# Shaping a minibinder against a DUF1491 family protein

Our target was a DUF1491 family protein from Hyphomicrobiales.

Target sequence: MSTSRGLGTDFDRWLGKLFRKGPFTVLIVLVKITEPKVEPLRSTFVHVVGSEIDWGDIVLMLRGAGVSWDGAAFFPTRDEAGGLVPDELARQRLRELEGALREDRLVLNKGAFFDVWGRNLEVREA

Starting binder: MRARYYSKSGREVLSVGFDDDDDEPSDQPFRLSDGSERSARLAWRDYFDLLSELRSRGFAVLSIDGEEVVVELVRR

This is the structural model for those sequences.
Amino acid sequence: MSTSRGLGTDFDRWLGKLFRKGPFTVLIVLVKITEPKVEPLRSTFVHVVGSEIDWGDIVLMLRGAGVSWDGAAFFPTRDEAGGLVPDELARQRLRELEGALREDRLVLNKGAFFDVWGRNLEVREA
Amino acid sequence: MRARYYSKSGREVLSVGFDDDDDEPSDQPFRLSDGSERSARLAWRDYFDLLSELRSRGFAVLSIDGEEVVVELVRR
């Protein structure tokens, strides 16, 4: 019998699991979903230095992008020591990710992809 | 500039260094102490910084039309 109350979203569970390895940098891509198309809208990165946040906090922060999005993809990245990636390197990796996404939307599945409610999403071929 | 986001317990949980492409402002709604809602145009980094303050302190001071006002989050 599960004692879970269902308080956490898929995102919340993902974040908690990932943070067990300590702080990390995450690349974030916001997308518009118009079936069957998935279009990148905006991207950014953040350093996750504590785990006391939930999907609701993330949605409020992502509102600052000023775009109406249907999904958000998270691509964790760490330096060689397993910690935060410096800002300049994070920007470089973000640009590389953007380039990869322009060539292949299935790259979104390599990240942790969630809808506006923090539930897992998956990109399928049409 | 670096924006920081704090948990309800006051511990830093997120830190962001926004790039130049993220400086395009957007309209963001806020609630004033009298219950009314106002919009302010904020770049993402300024919005993030303000949001973090609002979460940790429950309120922030924002300049709207040259007037400093006390604002709260507009939630859901």

Nothing here was measured in an experiment; structures and binding effects alike were predicted by computation.

## Around the target's helix

Trial 1 made two swaps in the binder, S26T and E72S. With the starting design as the baseline, they raised predicted affinity. In the binder's third strand, S26 had only grazed target G64 and G66, whereas threonine, with its extra methyl group, settled against G66. Binder position 72, in the sixth strand, made no lasting contact either way. It is tempting to credit that methyl, but the swaps came together, and both entered the baseline.

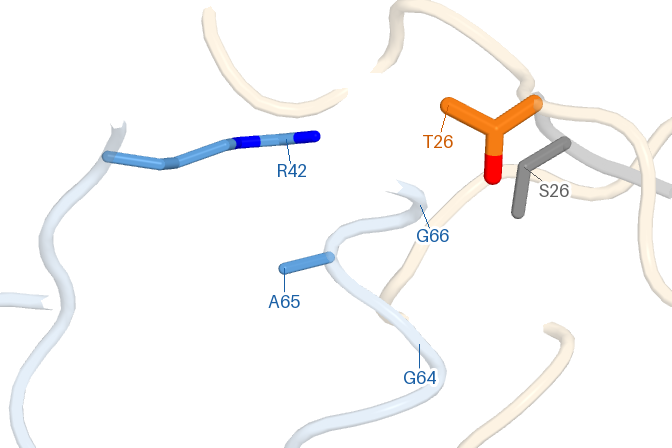
Binder swap S26T, with the old side chain in gray, the new one in orange, and target R42, G64, A65 and G66 in blue. Here and below, any dashes link polar atoms that lie close in one sampled model; the text follows the consensus of the predictions, so the two can differ.

Once F48V and S63R were introduced in trial 2, the design became a tighter binder in the prediction. In the binder's first helix, F48 had leaned on target M61, which the smaller valine hardly reached. Meanwhile, binder V16 gained contact with that methionine, and binder R2 and S15 engaged target H47. Binder position 63, in the fifth strand, stayed out of steady contact. Perhaps removing the ring let the surfaces settle together, though neither swap was tested alone. Both were carried forward.

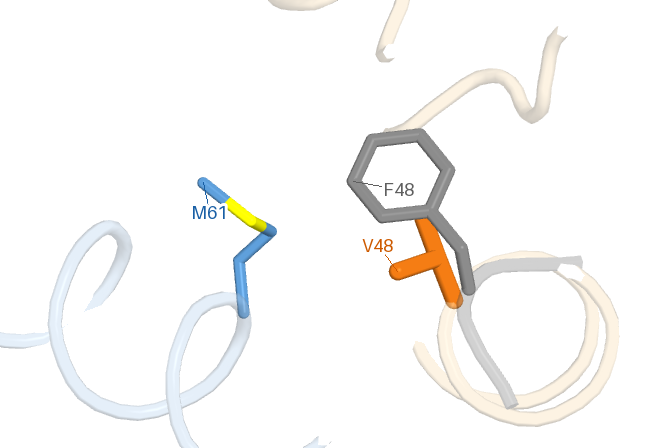
Binder swap F48V beside target M61.

## The binder's second strand

Trial 3 combined L14K and G17M, and greatly destabilized the modelled complex. Consider what these binder residues had been doing. L14 had nestled among target V46, V48, I53 and I58, while the backbone of G17 had hydrogen-bonded to target T44 and F45. Afterward, neither position held a steady contact, and the binder sat differently. Burying a charge among hydrophobic side chains is costly, and methionine may have crowded the strand pairing, so either could have been responsible. The baseline stayed as it was.

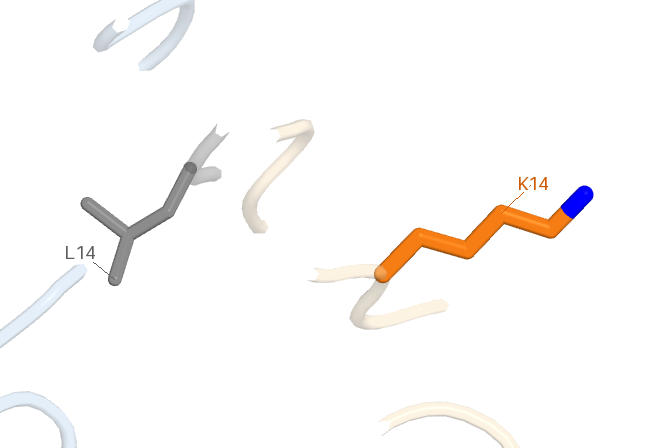
Binder swap L14K, with the old binder laid onto the new pose.

## Facing target D57, L60 and M61

Bearing L51A in trial 4, the binder was predicted to bind more strongly. The leucine, in its first helix, had touched target L60 and M61; alanine kept only L60. But look at the neighbours: binder Y47 now reached target L60, and binder R55 gained a salt bridge to target D54 and contact with G56. A smaller side chain plausibly let the helices fit together better. This swap joined the baseline.

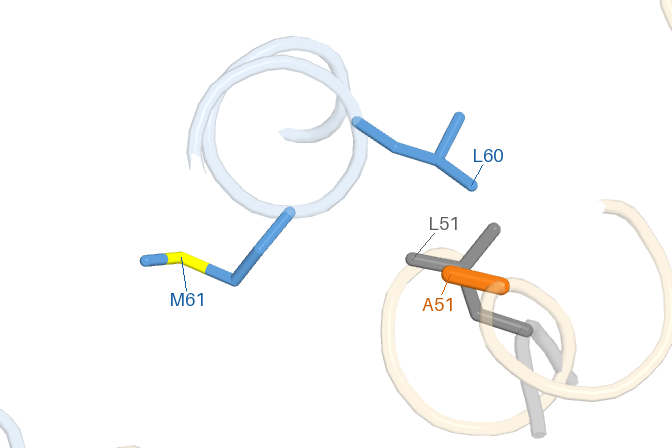
Binder swap L51A beside target L60 and M61.

In trial 5, Y5K sharply lowered predicted affinity relative to that new baseline. The tyrosine, in the binder's first strand, had both rested against target D57 and hydrogen-bonded to it. You might expect lysine to pair with an aspartate, but it found no steady partner. Binder Y6 took over at D57, while binder S7 and S9 lost contacts with target E52, suggesting that the strand and its loop had shifted. The swap was dropped.

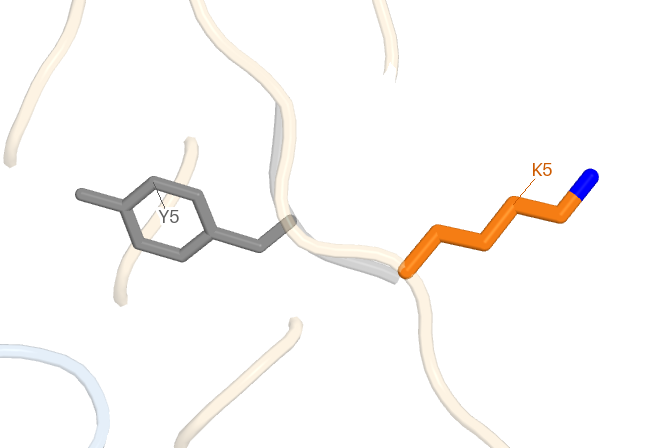
Binder swap Y5K, with the old binder superimposed on the new pose.

## The strand pairing and the binder's first helix

Once G17V and A51Y were introduced in trial 6, the design was predicted to be a much weaker binder. Valine touched target F45 and D87 and kept the hydrogen bond to T44, but lost glycine's backbone pairing with F45. The new tyrosine touched target L60, as alanine had, while binder Y47 lost that contact. Added bulk at either site may have pushed neighbours out of place. Neither swap was kept.

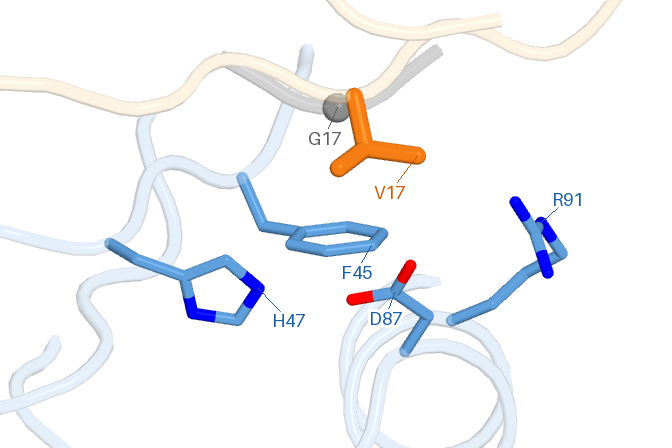
Binder swap G17V among target F45, H47, D87 and R91.

Trial 7 was Y47L alone, which strongly destabilized the computed complex. From the binder's first helix, the tyrosine had spanned target L60, R63 and G64. Leucine held the last two but missed L60, and binder V48 lost touch with target M61. So a hydrophobic side chain was apparently not enough; the ring's reach seemed to matter. Tyrosine stayed.

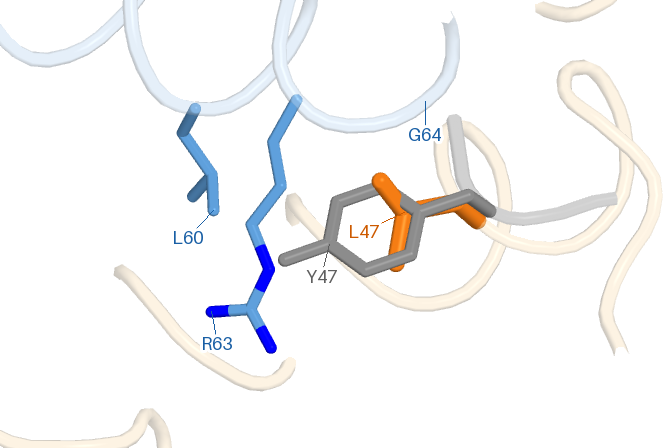
Binder swap Y47L beside target L60, R63 and G64.

Bearing G17L together with Y47L in trial 8, the binder was expected to bind far less strongly. Binder L47 again missed target L60. Binder L17 touched target D87 but gave up the backbone hydrogen bonds to T44 and F45. Since Y47L had been so costly alone, we cannot say how much G17L added. Both were discarded.

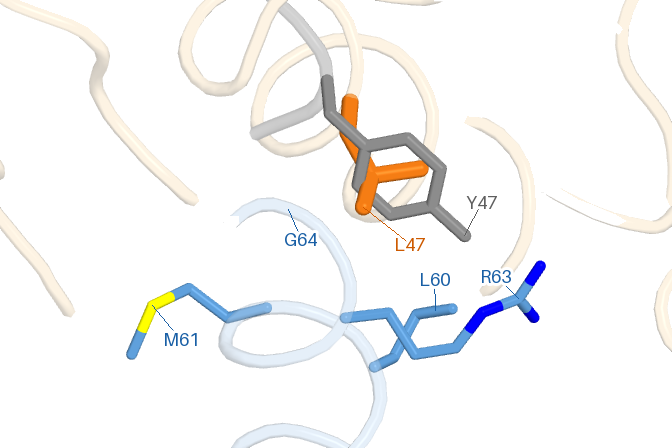
Binder swap Y47L with target L60, M61, R63 and G64.

Trial 9 paired D22N with Y47Q, and predicted affinity fell far below the baseline. In a binder loop, asparagine traded D22's salt bridge with target R42 for a backbone hydrogen bond. Glutamine hydrogen-bonded to the backbone of target L60 and G64 but, like leucine, lacked the ring's packing against L60. Polar bonds seemed a poor substitute, although the lost charge could also have contributed. The baseline held.

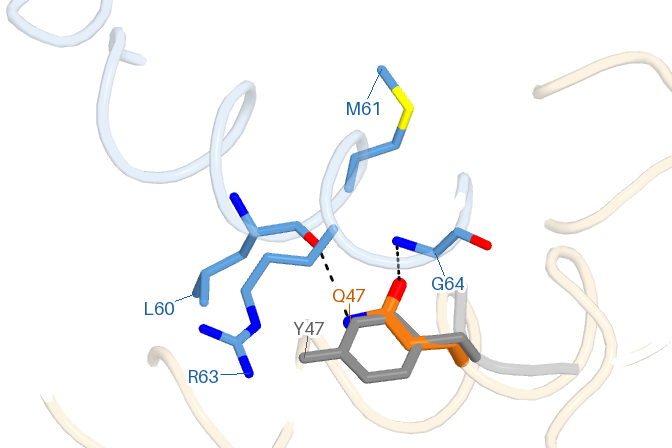
Binder swap Y47Q beside target L60, M61, R63 and G64.

## The binder's first strand

Once Y5N was introduced in trial 10, the modelled design became a far weaker binder. Asparagine made no lasting contact, and the rearrangement seen with lysine returned: binder Y6 moved onto target D57, binder S7 and S9 lost contacts with target E52, and binder R2 lost its salt bridge to target D87. Two different polar residues gave one picture, suggesting that the tyrosine had helped position this strand. It was retained.

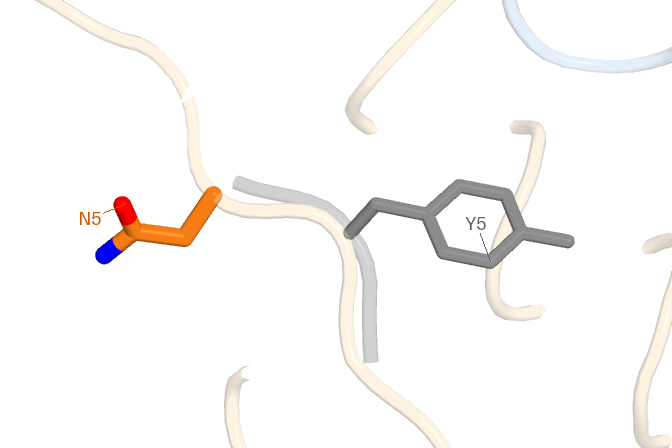
Binder swap Y5N, with the old binder overlaid on the new pose.

## Across the target's strand and helix

Trial 11 brought V16F and W44R, and the predicted complex was greatly destabilized. In the binder's second strand, phenylalanine kept valine's partners, target V46 and M61. In its first helix, W44 had lain against target R42, T44, L62, G64 and A65 and hydrogen-bonded to the backbone of M61. Arginine managed only a hydrogen bond to T44, and binder G17 lost its backbone bonds to the target. Losing the broad indole ring is the likelier cause, but it was not isolated. Neither swap went forward.

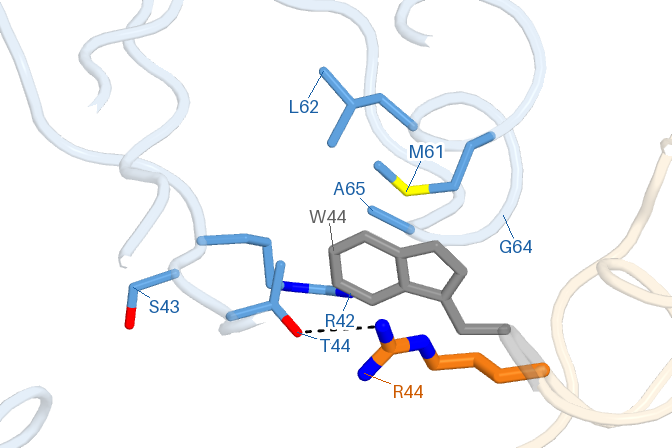
Binder swap W44R among target R42, T44, M61, L62, G64 and A65.

Bearing V13L and Y47L in trial 12, the binder was computed to bind much less strongly. In the second strand, leucine preserved V13's backbone pairing with target V49 and G50 and its contacts with G50, E52 and I53. However, binder L47 again missed target L60, binder L14 lost target I58, and the binder's grip on target E52 loosened at S7 and S9. Y47L could explain the drop by itself, leaving the effect of V13L unknown. Both were set aside.

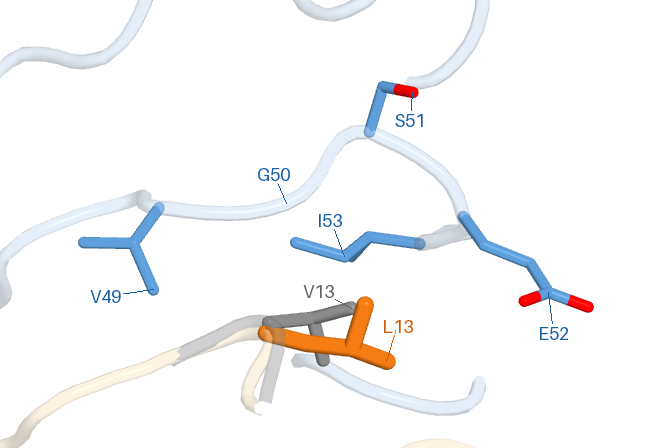
Binder swap V13L beside target V49, G50, S51, E52 and I53.

## Around target R42 and D87

In trial 13, R2V and T26S kept predicted affinity at about baseline. In the binder's first strand, valine gave up arginine's hydrogen bond to target H47 and salt bridge to D87. Serine, back at binder position 26, only skimmed target G64, A65 and G66. Unless the swaps offset each other, those contacts contributed little, which is a reason for caution about that methyl in trial 1. The baseline was unchanged.

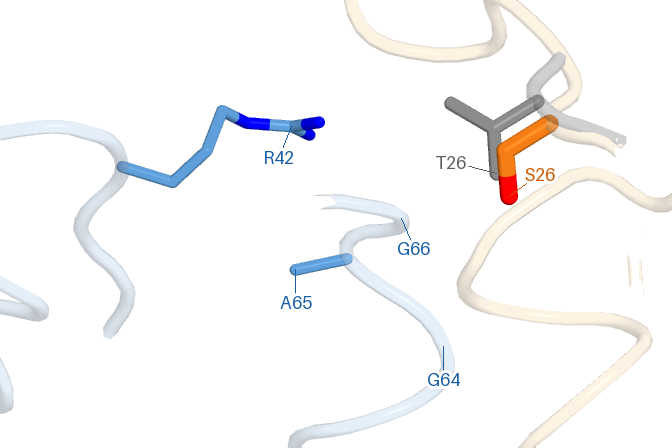
Binder swap T26S near target R42, G64, A65 and G66.

Trial 14, D22E, left the modelled complex about as stable as before. Glutamate kept the negative charge in this binder loop, yet merely brushed target R42, where aspartate had formed a salt bridge. That bridge was apparently dispensable, as ion pairs often are when water competes for them. Aspartate stayed.

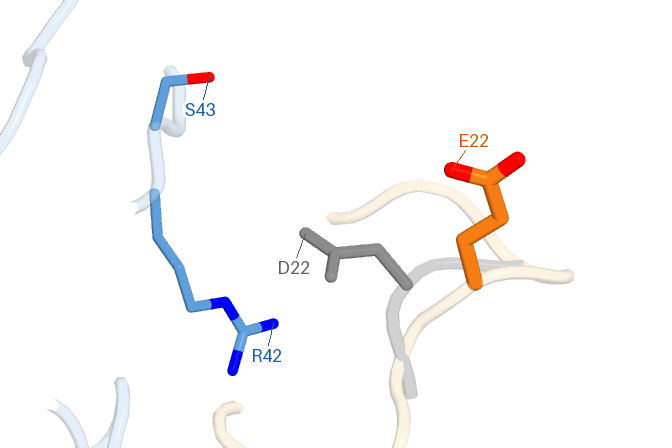
Binder swap D22E near target R42 and S43.

Bearing F18L and W44E in trial 15, the binder was predicted to bind far less strongly. The backbone of binder F18, in the second strand, had hydrogen-bonded to target R91, and binder W44 had bridged the target's strand and helix. The variant could not be placed reliably on the target, so there were no new contacts to interpret. Glutamate would be a poor stand-in for an indole, but F18L may have shared the blame. Both were rejected.

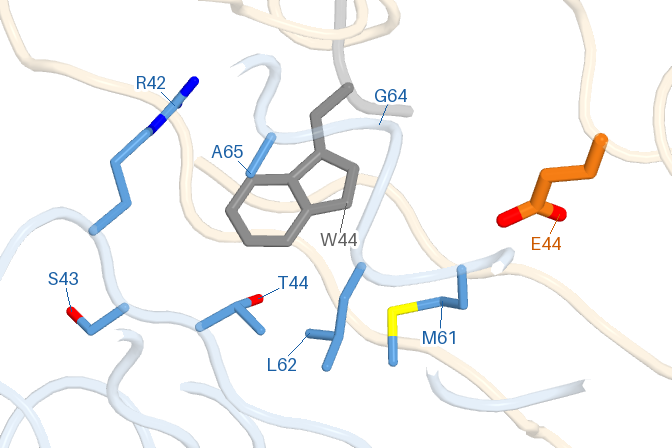
Binder swap W44E, with the variant laid onto the earlier design's pose, among target R42, T44, M61, L62, G64 and A65.

## The target's acidic residues E52 and D57

Once Y5L and D22E were introduced in trial 16, the design became a weaker binder in the prediction. Leucine still lay against target D57 but could not supply tyrosine's hydrogen bond, and binder R55 lost contacts with target D54, G56 and D57. Binder E22 had no steady partner. Because D22E alone had changed little, Y5L was the probable cause. The loss was milder than with lysine or asparagine, perhaps because some packing survived. Neither swap was adopted.

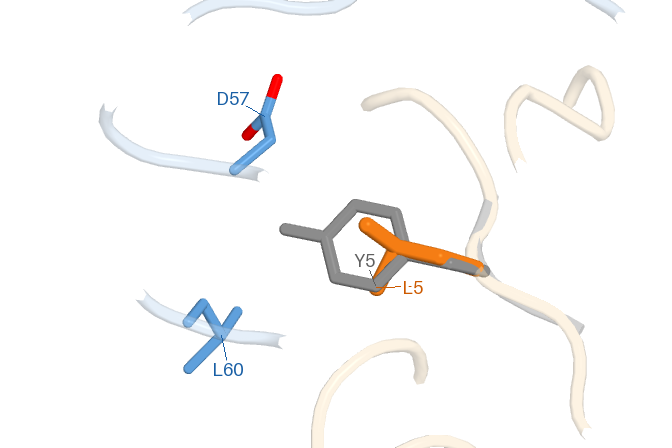
Binder swap Y5L beside target D57 and L60.

In trial 17, S9R held predicted affinity near the baseline. In the loop after the binder's first strand, serine had hydrogen-bonded to target E52; arginine lay alongside that glutamate and formed a salt bridge. One polar interaction seemed to replace another at little net gain, and serine remained.

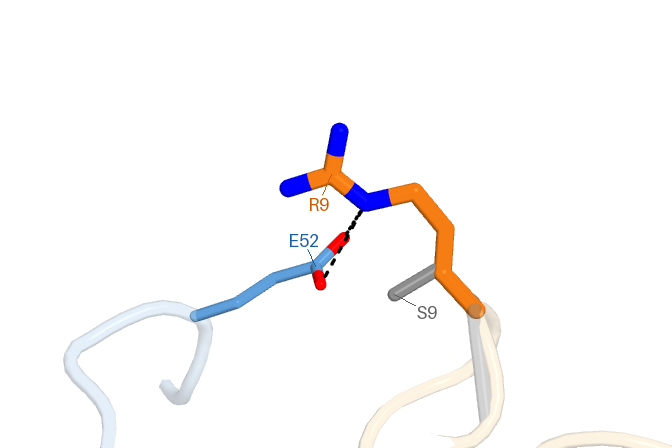
Binder swap S9R beside target E52.

Trial 18 put S7Y and S9Y into that same loop, destabilizing the computed complex. Both serines had hydrogen-bonded to target E52. Now binder Y9 only rested against it, and binder Y7 made no steady contact. Binder Y6 again replaced Y5 at target D57, suggesting that the added bulk had displaced the adjoining strand. The pair was not kept.

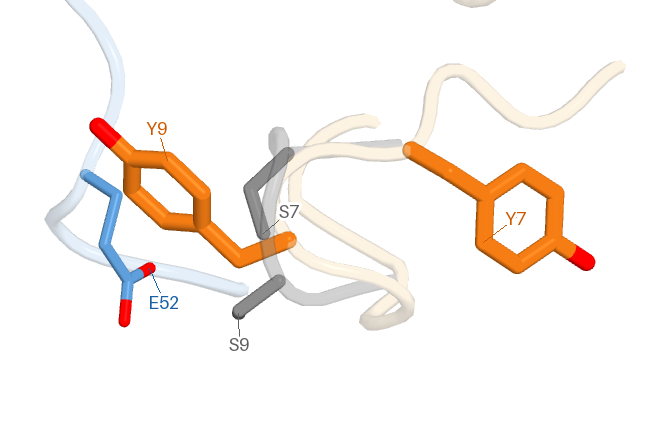
Binder swaps S7Y and S9Y with target E52.

## The whole interface

The best design was the one from trial 4, carrying S26T, F48V, L51A, S63R and E72S. It was predicted to bind far better than the starting design, and its interface was modelled with confidence.

Final binder: MRARYYSKSGREVLSVGFDDDDDEPTDQPFRLSDGSERSARLAWRDYVDLASELRSRGFAVLRIDGEEVVVSLVRR

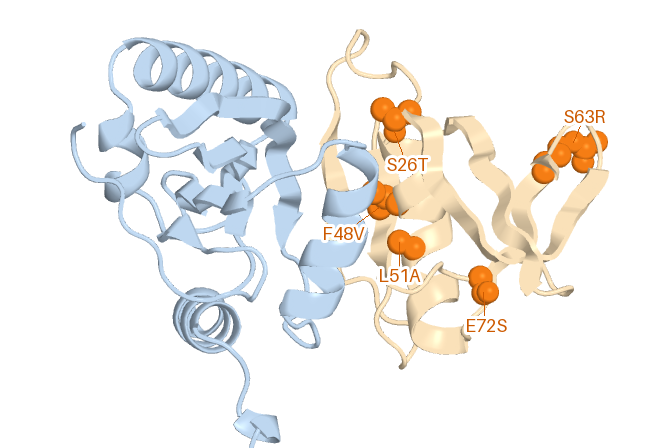
The whole final complex, with the target in pale blue, the binder in pale orange, and side chains that differ from the start as orange spheres.

So what did this target want from a binder? The predictions favored a second strand that paired its backbone with the target's, from binder V13 to G17. That went with hydrophobic side chains at binder positions 14 and 16, facing the patch around target V46, and glycine at 17. Designs with a charge at 14 or a larger residue at 17 fared badly, though always with another swap present.

Along the binder's first helix, the predictions favored large aromatics beside smaller residues: tryptophan at 44 between the target's strand and helix, tyrosine at 47 reaching target L60, and alanine at 51, with valine at 48 less firmly supported. Toward the target's acidic residues, they favored tyrosine at binder position 5, offering both packing and a hydrogen bond to target D57, and a loop able to make polar bonds to target E52, with serine at 7 and serine or arginine at 9.

The salt bridges from binder positions 2 and 22 appeared negotiable. What the predictions discouraged was giving up the rings at 5, 44 and 47, or adding bulk where the strands paired and the helices met.